# Fitting a helical minibinder to a Lactococcus immunity protein

This site posed a problem of mixed chemistry: an exposed surface of aromatic, aliphatic and glycine residues, bordered by acidic side chains in some places and basic ones in others. A binder had to cover the nonpolar part while bringing suitable charges to each edge. The target was the Immunity protein 30 domain-containing protein of Lactococcus lactis subsp. cremoris, and the binder was an 87-residue helical miniprotein.

Target sequence: MINQKLKLLIKERFKVGDFSGVKEILKSSNLEEISGILLGLGMDSDNDLSPYFFILELIFDDEKASLHDIAFTLLSYPFCWIPGAYQIALRHEQRAIKLEPSNFDYKKRILNLAIIPEHVLPIEEAANYAREVLKIFPQHKKSLEIMKRLAKNTKKQKDKK

Starting binder: MKLEELKEELEEFKEAEKGKQDKEELIEALKDFMFDLFIYFKDHGKKYKKERKKLFKKLFEALEKKDVEEALERFEEIIEFLEKISQ

This is the structural model for those sequences.
């Protein structure tokens, strides 16, 4: 309910490219509210990249892992139809991990890019993240699937030789 | 992934919600499941783009609020829609 009023105000500011105005509107908002508003705008209109460009503005102002994770989410859901979106999402989530290497949520989410048909994240690199996740979350399904796919490839190569 | 596998996974989450799973861990696991479901919908419900946007917006909002019960209801609504269009 409250987010709808802010979302409409922000939508109007995006129409005229007023990112400073959007920052002012959001000055008292926490990150979860900012994320929800931007993702909602992307879901409403997946041909308007203003939410993604705005998050890039915030990253430029003060680079934080959580902003990269929002960028990853925008590119993985509303904007995933854009050519190269998954590759750009990968770079954002890789940066989030580098900035906060102890945050297992980013390591869990990046695995999404190894299991999509495009296989944007190579299986060997995904397995490194999956091993870290499994040390703390031994039942994490995507991590287990990644390890199973890696083991299958290794066994297949040995059987040929 | 098959629709039956997604239905099975939803039932596992319902049991985890009843059991004793850490709420924060459950929310993060549900976000991973949301991605799998979104990809499935993208692949099997191409002509229902408007419905996809509406259904996933409600699911995203429930997860943002960390409302596990509401999120599970939104997941079920999406799977029921997918069942209907697969006939």
């Amino acid at each position: 309910m409250i987010n709808q009023k802010l979302k409409l105000l922000i939508k109007e500011r995006f129409k005229v490219g007023d990112f400073s105005g959007v920052k002012e509107i959001l000055k008292s908002s926490n990150l979860e509210e900012i994320s929800g508003i931007l993702l909602g705008l992307g879901m409403d209109s997946d041909n308007d990249l203003s939410p993604y460009f705005f998050i890039l503005e915030l990253i430029f102002d003060d680079e934080k892992a959580s902003l990269h994770d929002i960028a990853f989410t925008l590119l993985s859901y509303p904007f995933c139809w854009i050519p190269g979106a998954y590759q750009i999402a990968l770079r954002h989530e890789q940066r989030a991990i580098k900035l906060e290497p102890s945050n297992f949520d980013y390591k869990k989410r990046i695995l999404n890019l190894a299991i999509i048909p495009e296989h944007v994240l190579p299986i060997e690199e995904a397995a490194n993240y999956a091993r870290e996740v499994l040390k703390i979350f031994p039942q994490h399904k995507k991590s287990l699937e990644i390890m199973k796919r890696l083991a299958k490839n290794t066994k297949k190569q040995k059987d040929k030789k | 992934m098959k629709l039956e596998e997604l239905k099975e996974e939803l039932e596992e989450f319902k049991e985890a919600e009843k059991g004793k799973q850490d709420k924060e861990e459950l929310i993060e696991a549900l976000k991973d499941f949301m991605f799998d479901l979104f990809i499935y919908f993208k692949d099997h419900g191409k002509k229902y783009k408007k419905e996809r946007k509406k259904l996933f917006k409600k699911l995203f909002e429930a997860l943002e609020k960390k409302d596990v019960e509401e999120a599970l209801e939104r997941f079920e609504e999406i799977i029921e829609f997918l069942e209907k269009i697969s006939q």

All structures and changes in binding were computed, and none was checked by experiment. Each mutant was built from, and compared with, the best design so far, called the parent sequence. Substitutions always refer to the binder.

## The charged edges

The first mutant was I27->L/K53->I/E64->D. On the binder, I27 had no steady contact, K53 packed against and formed a salt bridge with target D46, and E64 grazed target E32 and G36. The mutant was predicted to associate far less readily than the parent sequence and was dropped. It had no reliable pose. Replacing a paired lysine with a hydrocarbon may have been costly, but the substitutions were not separated.

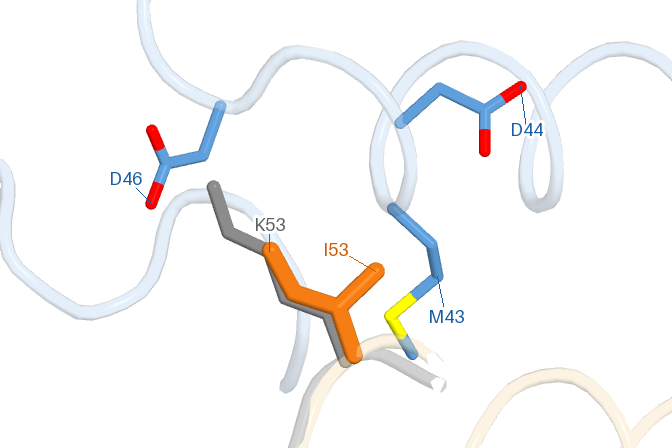
K53->I near target M43, D44 and D46, with the mutant laid onto the parent's pose (old side chain gray, new one orange, target residues blue). Each close-up shows one of several predicted models, with close polar atoms joined by dashes; the text goes by what most predictions agree on, which may be fewer bonds.

K49->R changed another lysine paired with target D46. With it in place, the binder was expected to bind about as well, and the parent sequence stayed. Arginine preserved the salt bridge and added packing on target W81, but binder E28 and F35 each lost a contact. Either positive side chain apparently served here.

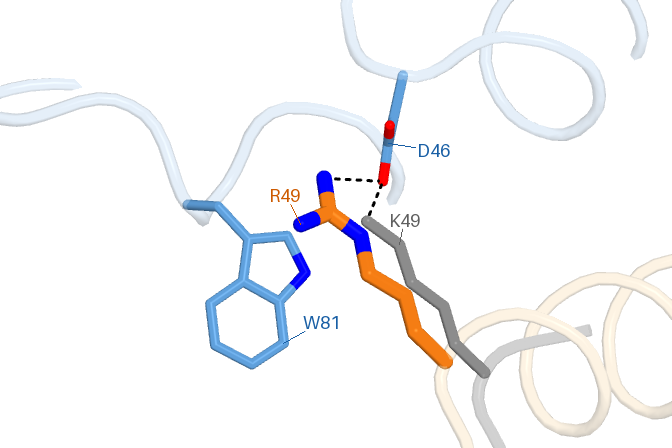
K49->R beside target D46 and W81.

E12->Q/E28->D/F60->W altered the glutamates paired with target K141 and R109, respectively, and a phenylalanine resting on target G36 and L39. By the model's reckoning this was a weaker binder, and it was set aside. Its placement was uncertain, so the lost charge, shorter acid and larger ring all remained possible causes.

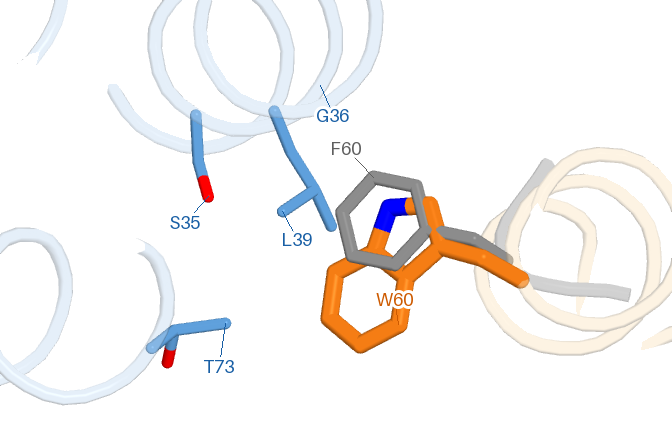
F60->W near target S35, G36, L39 and T73.

## Around target Y77

In F35->L/K49->E/F60->R, the outgoing F35 had packed against target Y77, N112 and I116 and made a backbone hydrogen bond with Y77. Binder K49 had paired with target D46, and F60 had covered target G36 and L39. The mutant was predicted to associate about as readily as the parent sequence and was not adopted. In a shifted pose, L35 touched target L39 and Y77, E49 faced the like charge of D46, and R60 lay across target G40 and M43 to pair with D44. That new salt bridge may have offset the losses.

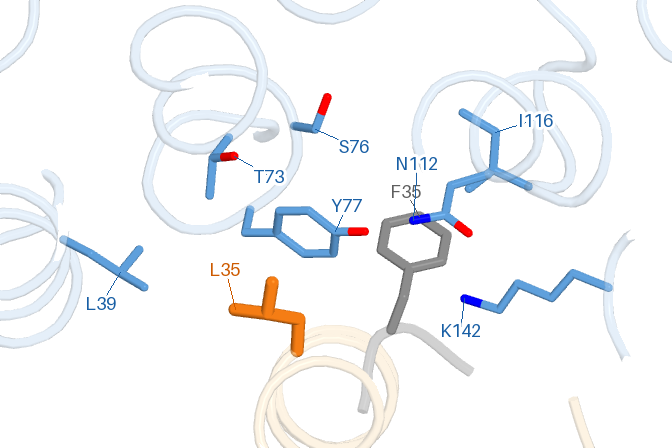
F35->L among target L39, Y77, N112 and I116.

E25->A/K31->L/K42->E replaced two residues that only brushed target F137 and Y77, respectively, and a lysine hydrogen-bonded to target Y86. The binder was expected to bind worse and was discarded. No dependable pose emerged. Reversing the charge at binder position 42, close to the target's E118 loop, was a plausible but untested cause.

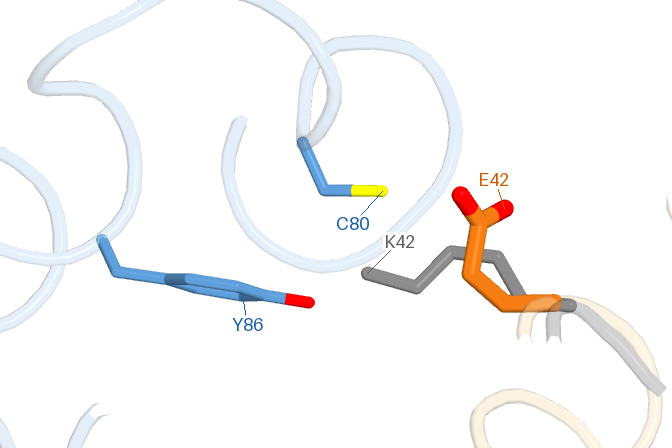
K42->E near target C80 and Y86, with the mutant laid onto the parent's pose.

D32->S/F38->L/K53->I changed an aspartate hydrogen-bonded to target H140 and K142, a ring packed against target Y77 and C80, and the lysine at target D46. The model rated it a far weaker binder, and it was not kept. The complex could not be placed with confidence. Both mutants containing K53->I had now fared very poorly, which cast suspicion on that substitution without isolating it.

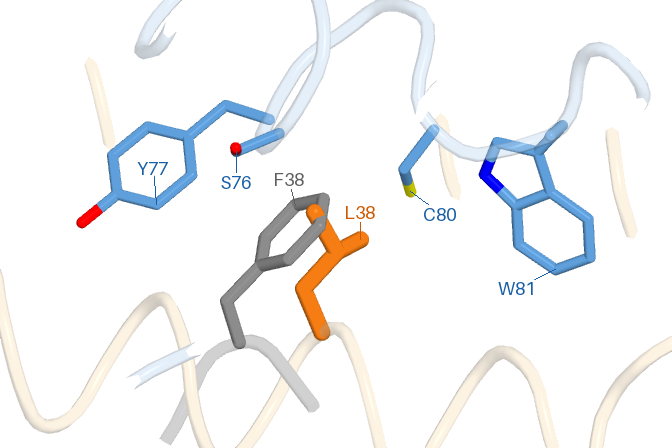
F38->L beside target S76, Y77, C80 and W81.

F38->I alone replaced the same ring on target Y77 and C80. Predicted association was about unchanged, leaving the parent sequence in place. Isoleucine only grazed those residues and W81, while binder F35 gained packing on target S76 and Y86. The ring at position 38 seemed dispensable, perhaps because its neighbor compensated.

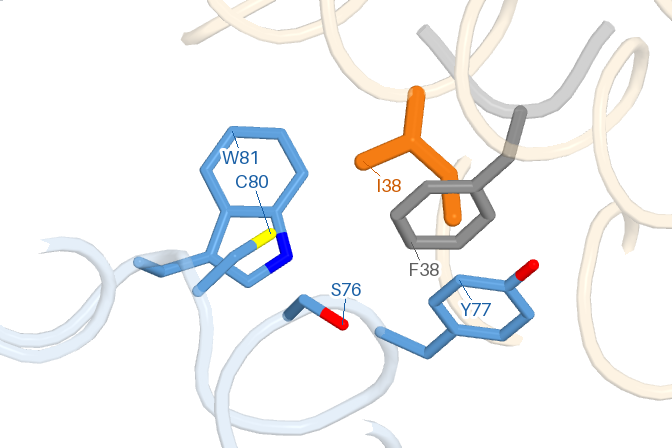
F38->I beside target S76, Y77, C80 and W81.

## Helix 2, its surroundings and the target's I116–E118 loop

Before K31->F/D43->H/K49->R, binder K31 skimmed target Y77, D43 had no steady contact, and K49 paired with target D46. With all three in place, the binder was expected to bind better, and it became the parent sequence. H43 packed against target P117 and E118 and hydrogen-bonded to the latter. Binder R52 joined R49 at target D46, F31 had no steady partner, and binder E28 lost its salt bridge. Exchanging an acid for a hydrogen-bond donor near a glutamate made chemical sense, and K49->R alone had been neutral, but histidine's share was not isolated.

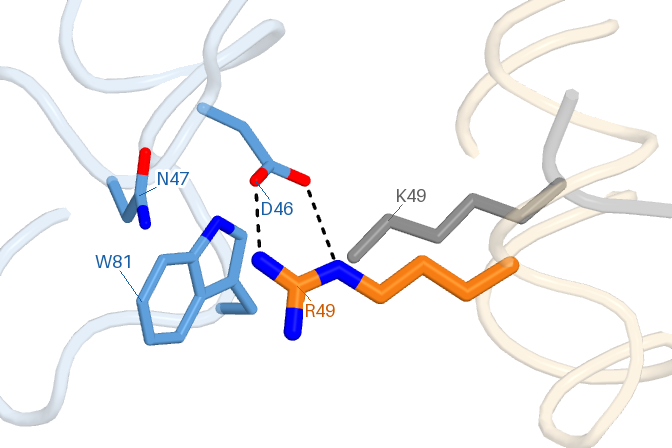
K49->R near target D46, N47 and W81.

F35->L/D36->M/H43->N changed a ring then lying on target T73 and Y77, an aspartate paired with target K142, and the histidine at target P117 and E118. By the model's reckoning this binder was far weaker, and it was dropped. It gave no trustworthy pose. Since F35->L had been tolerated in another combination, the lost salt bridge or histidine may have mattered more.

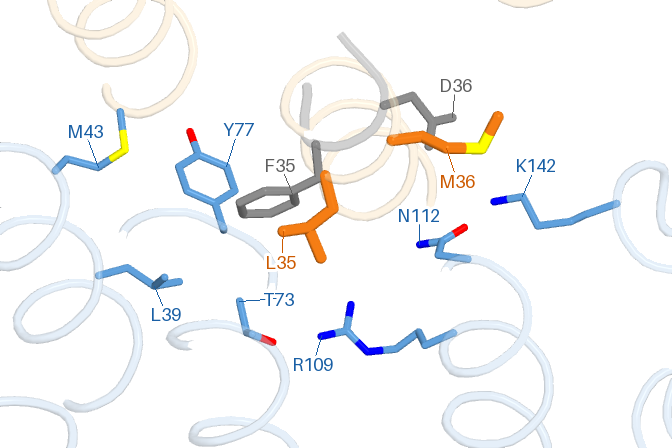
F35->L/D36->M near target T73, Y77, N112 and K142.

I39->F enlarged a side chain that touched target Y77 and I116. The mutant was predicted to associate more readily and was carried forward. The ring spanned target Y86, I116, P117 and E118, and binder F31 now packed against target T73 and Y77. Better seating of the helix may have outweighed the loss of binder K42's salt bridge with E118 and H43's contact with P117.

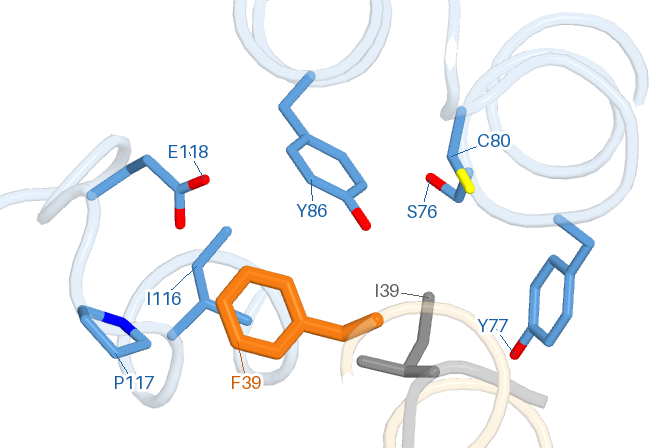
I39->F among target Y86, I116, P117 and E118.

E9->M/F31->Y/F39->I replaced a glutamate paired with target K141, the ring on target L39, T73 and Y77, and the ring just placed against target Y86 and the loop. This binder was expected to bind far worse and was set aside. Neither M9 nor Y31 held a steady contact, and I39 touched only target I116, although binder K42 and H43 regained their loop contacts. Undoing the previous gain probably contributed, as may the lost salt bridge and ring packing.

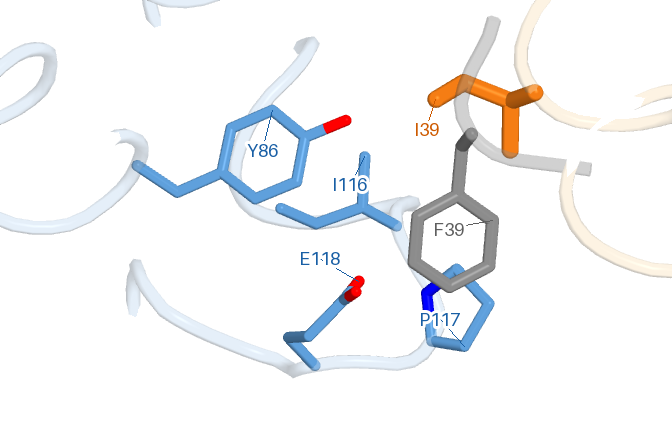
F39->I beside target Y86, I116, P117 and E118.

D32->H replaced an aspartate then hydrogen-bonded to target N112. The model judged it a weaker binder, so the parent sequence remained. The binder adopted a different pose, with histidine against target Q87 and I88 and hydrogen-bonded to R91. A small acid near the target's basic edge may have helped to hold the original arrangement.

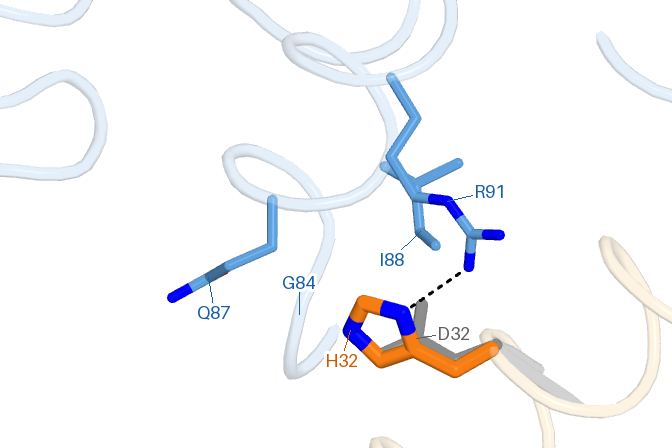
D32->H near target Q87, I88 and R91, with the parent binder laid onto the new pose.

S86->L changed a serine in binder helix 4 that had no steady target contact. The mutant was predicted to associate far less readily and was discarded. Leucine had no partner either, yet binder F31 lost its packing on target T73 and Y77, and F35 lost target L113. The contacts did not explain how this distant substitution acted.

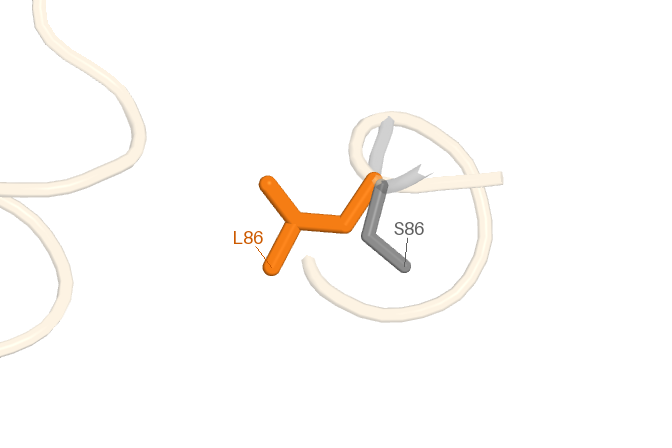
S86->L, with the parent binder laid onto the new pose and no target residue close enough to be drawn.

F39->V shrank the side chain spanning target Y86, I116, P117 and E118. With valine in place, the binder was expected to bind better, and it became the parent sequence. V39 touched only target I116, while binder K42 packed against target Y86 and paired with E118, and binder D32 paired with target K142. Valine may have left room for these neighbors. Size alone could not be the explanation, since phenylalanine had outperformed isoleucine, which also allowed the K42 salt bridge.

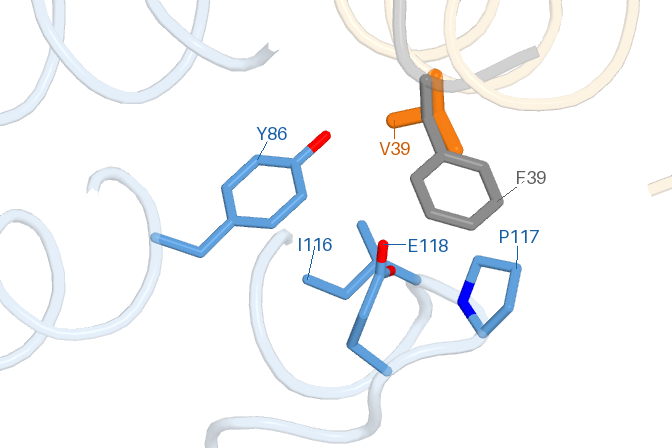
F39->V beside target Y86, I116, P117 and E118.

## Helix 3 and the surface at target G36 and G40

E64->F replaced a glutamate resting against target I2. By the model's reckoning the mutant was a far weaker binder, and it was not kept. The ring reached target I2, G36 and L39, but binder F31 lost target T73 and Y77, and binder D32 lost its hydrogen bond to target N112. Extra bulk at this edge may have levered helix 2 out of position.

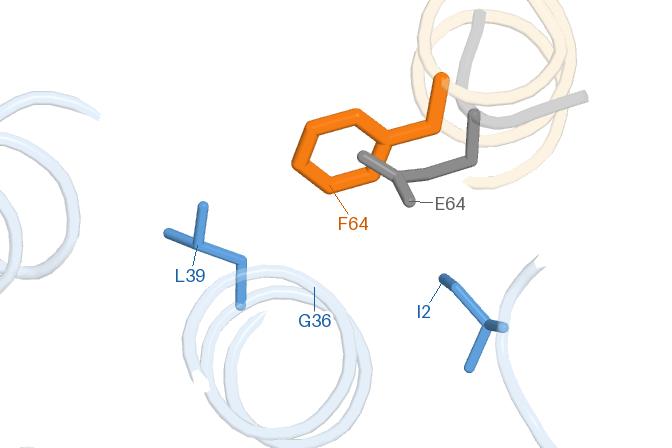
E64->F against target I2, G36 and L39.

In F35->Y/F38->L/E64->R, the outgoing F35 had covered target S76, Y77, N112 and I116, F38 had covered target M43, Y77 and P78, and E64 had touched target I2. Predicted association was far poorer, and the mutant was dropped. Y35 retained only target S76 and Y77, L38 lay on Y77 and C80, and R64 grazed G36. Binder F31 and D32 lost the same contacts as with E64->F, suggesting a similar disturbance, though no single substitution could be blamed.

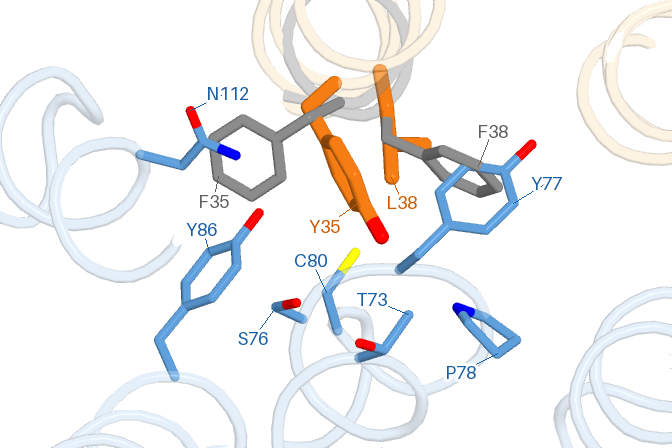
F35->Y/F38->L near target S76, Y77, P78 and C80.

F38->I/F60->Y/L63->I changed the ring on target M43, Y77 and P78, the ring on target I2, G36, L39, G40 and M43, and a leucine without steady contact. The binder was expected to bind better and was adopted. I38 touched target Y77, and I63 had no steady partner. Y60 still covered target L39, G40 and M43 and hydrogen-bonded to the backbone of G36. Glycine leaves the backbone accessible, so this bond was an attractive explanation, although tyrosine was never tried alone.

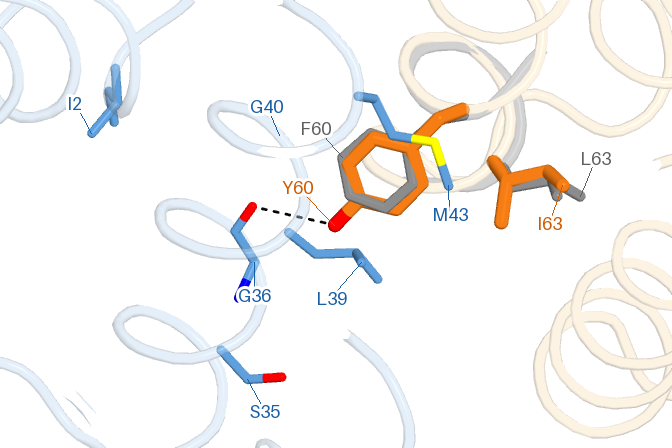
F60->Y/L63->I near target G36, L39, G40 and M43.

## What the target asks of a binder

That mutant was the best design overall, predicted to bind far better than the start, with a confidently modelled interface. It carried K31->F/F38->I/I39->V/D43->H/K49->R/F60->Y/L63->I.

Final binder: MKLEELKEELEEFKEAEKGKQDKEELIEALFDFMFDLIVYFKHHGKKYRKERKKLFKKLYEAIEKKDVEEALERFEEIIEFLEKISQ

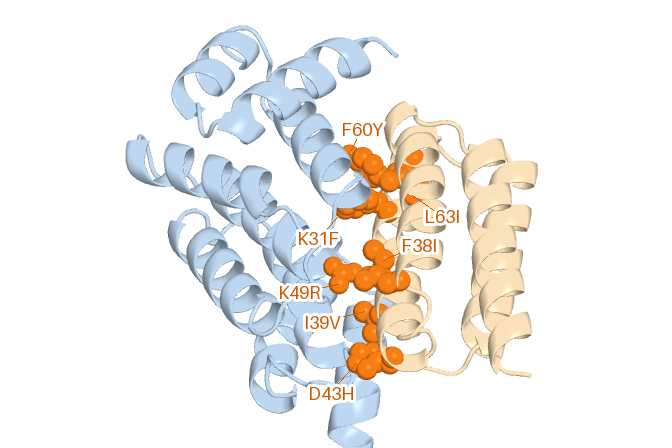
The final complex, with the target pale blue, the binder pale orange and side chains that differ from the start as orange spheres.

The predictions favored a nonpolar cluster around target Y77, formed by binder F31, M34, F35 and I38, with valine at binder position 39 against target I116. They also favored a design with tyrosine at position 60, covering the target's glycine-bearing helix and bonding to its backbone.

Around this core, the preferred designs matched the target's charges. Binder R49, R52, K53 and K57 faced target D44 and D46, binder K42 and H43 met target E118, and the acids at binder positions 12, 32 and 36 paired with target K141 and K142.

The clearest substitutions to avoid, each tested alone, were D32->H, E64->F and S86->L. Removing the lysines at binder positions 42 or 53, or putting tyrosine at 31 or 35, looked unfavorable only in combinations. Several of the largest predicted losses coincided with binder F31 leaving target Y77, so the predictions favor preserving that packing over adding contacts at the rim.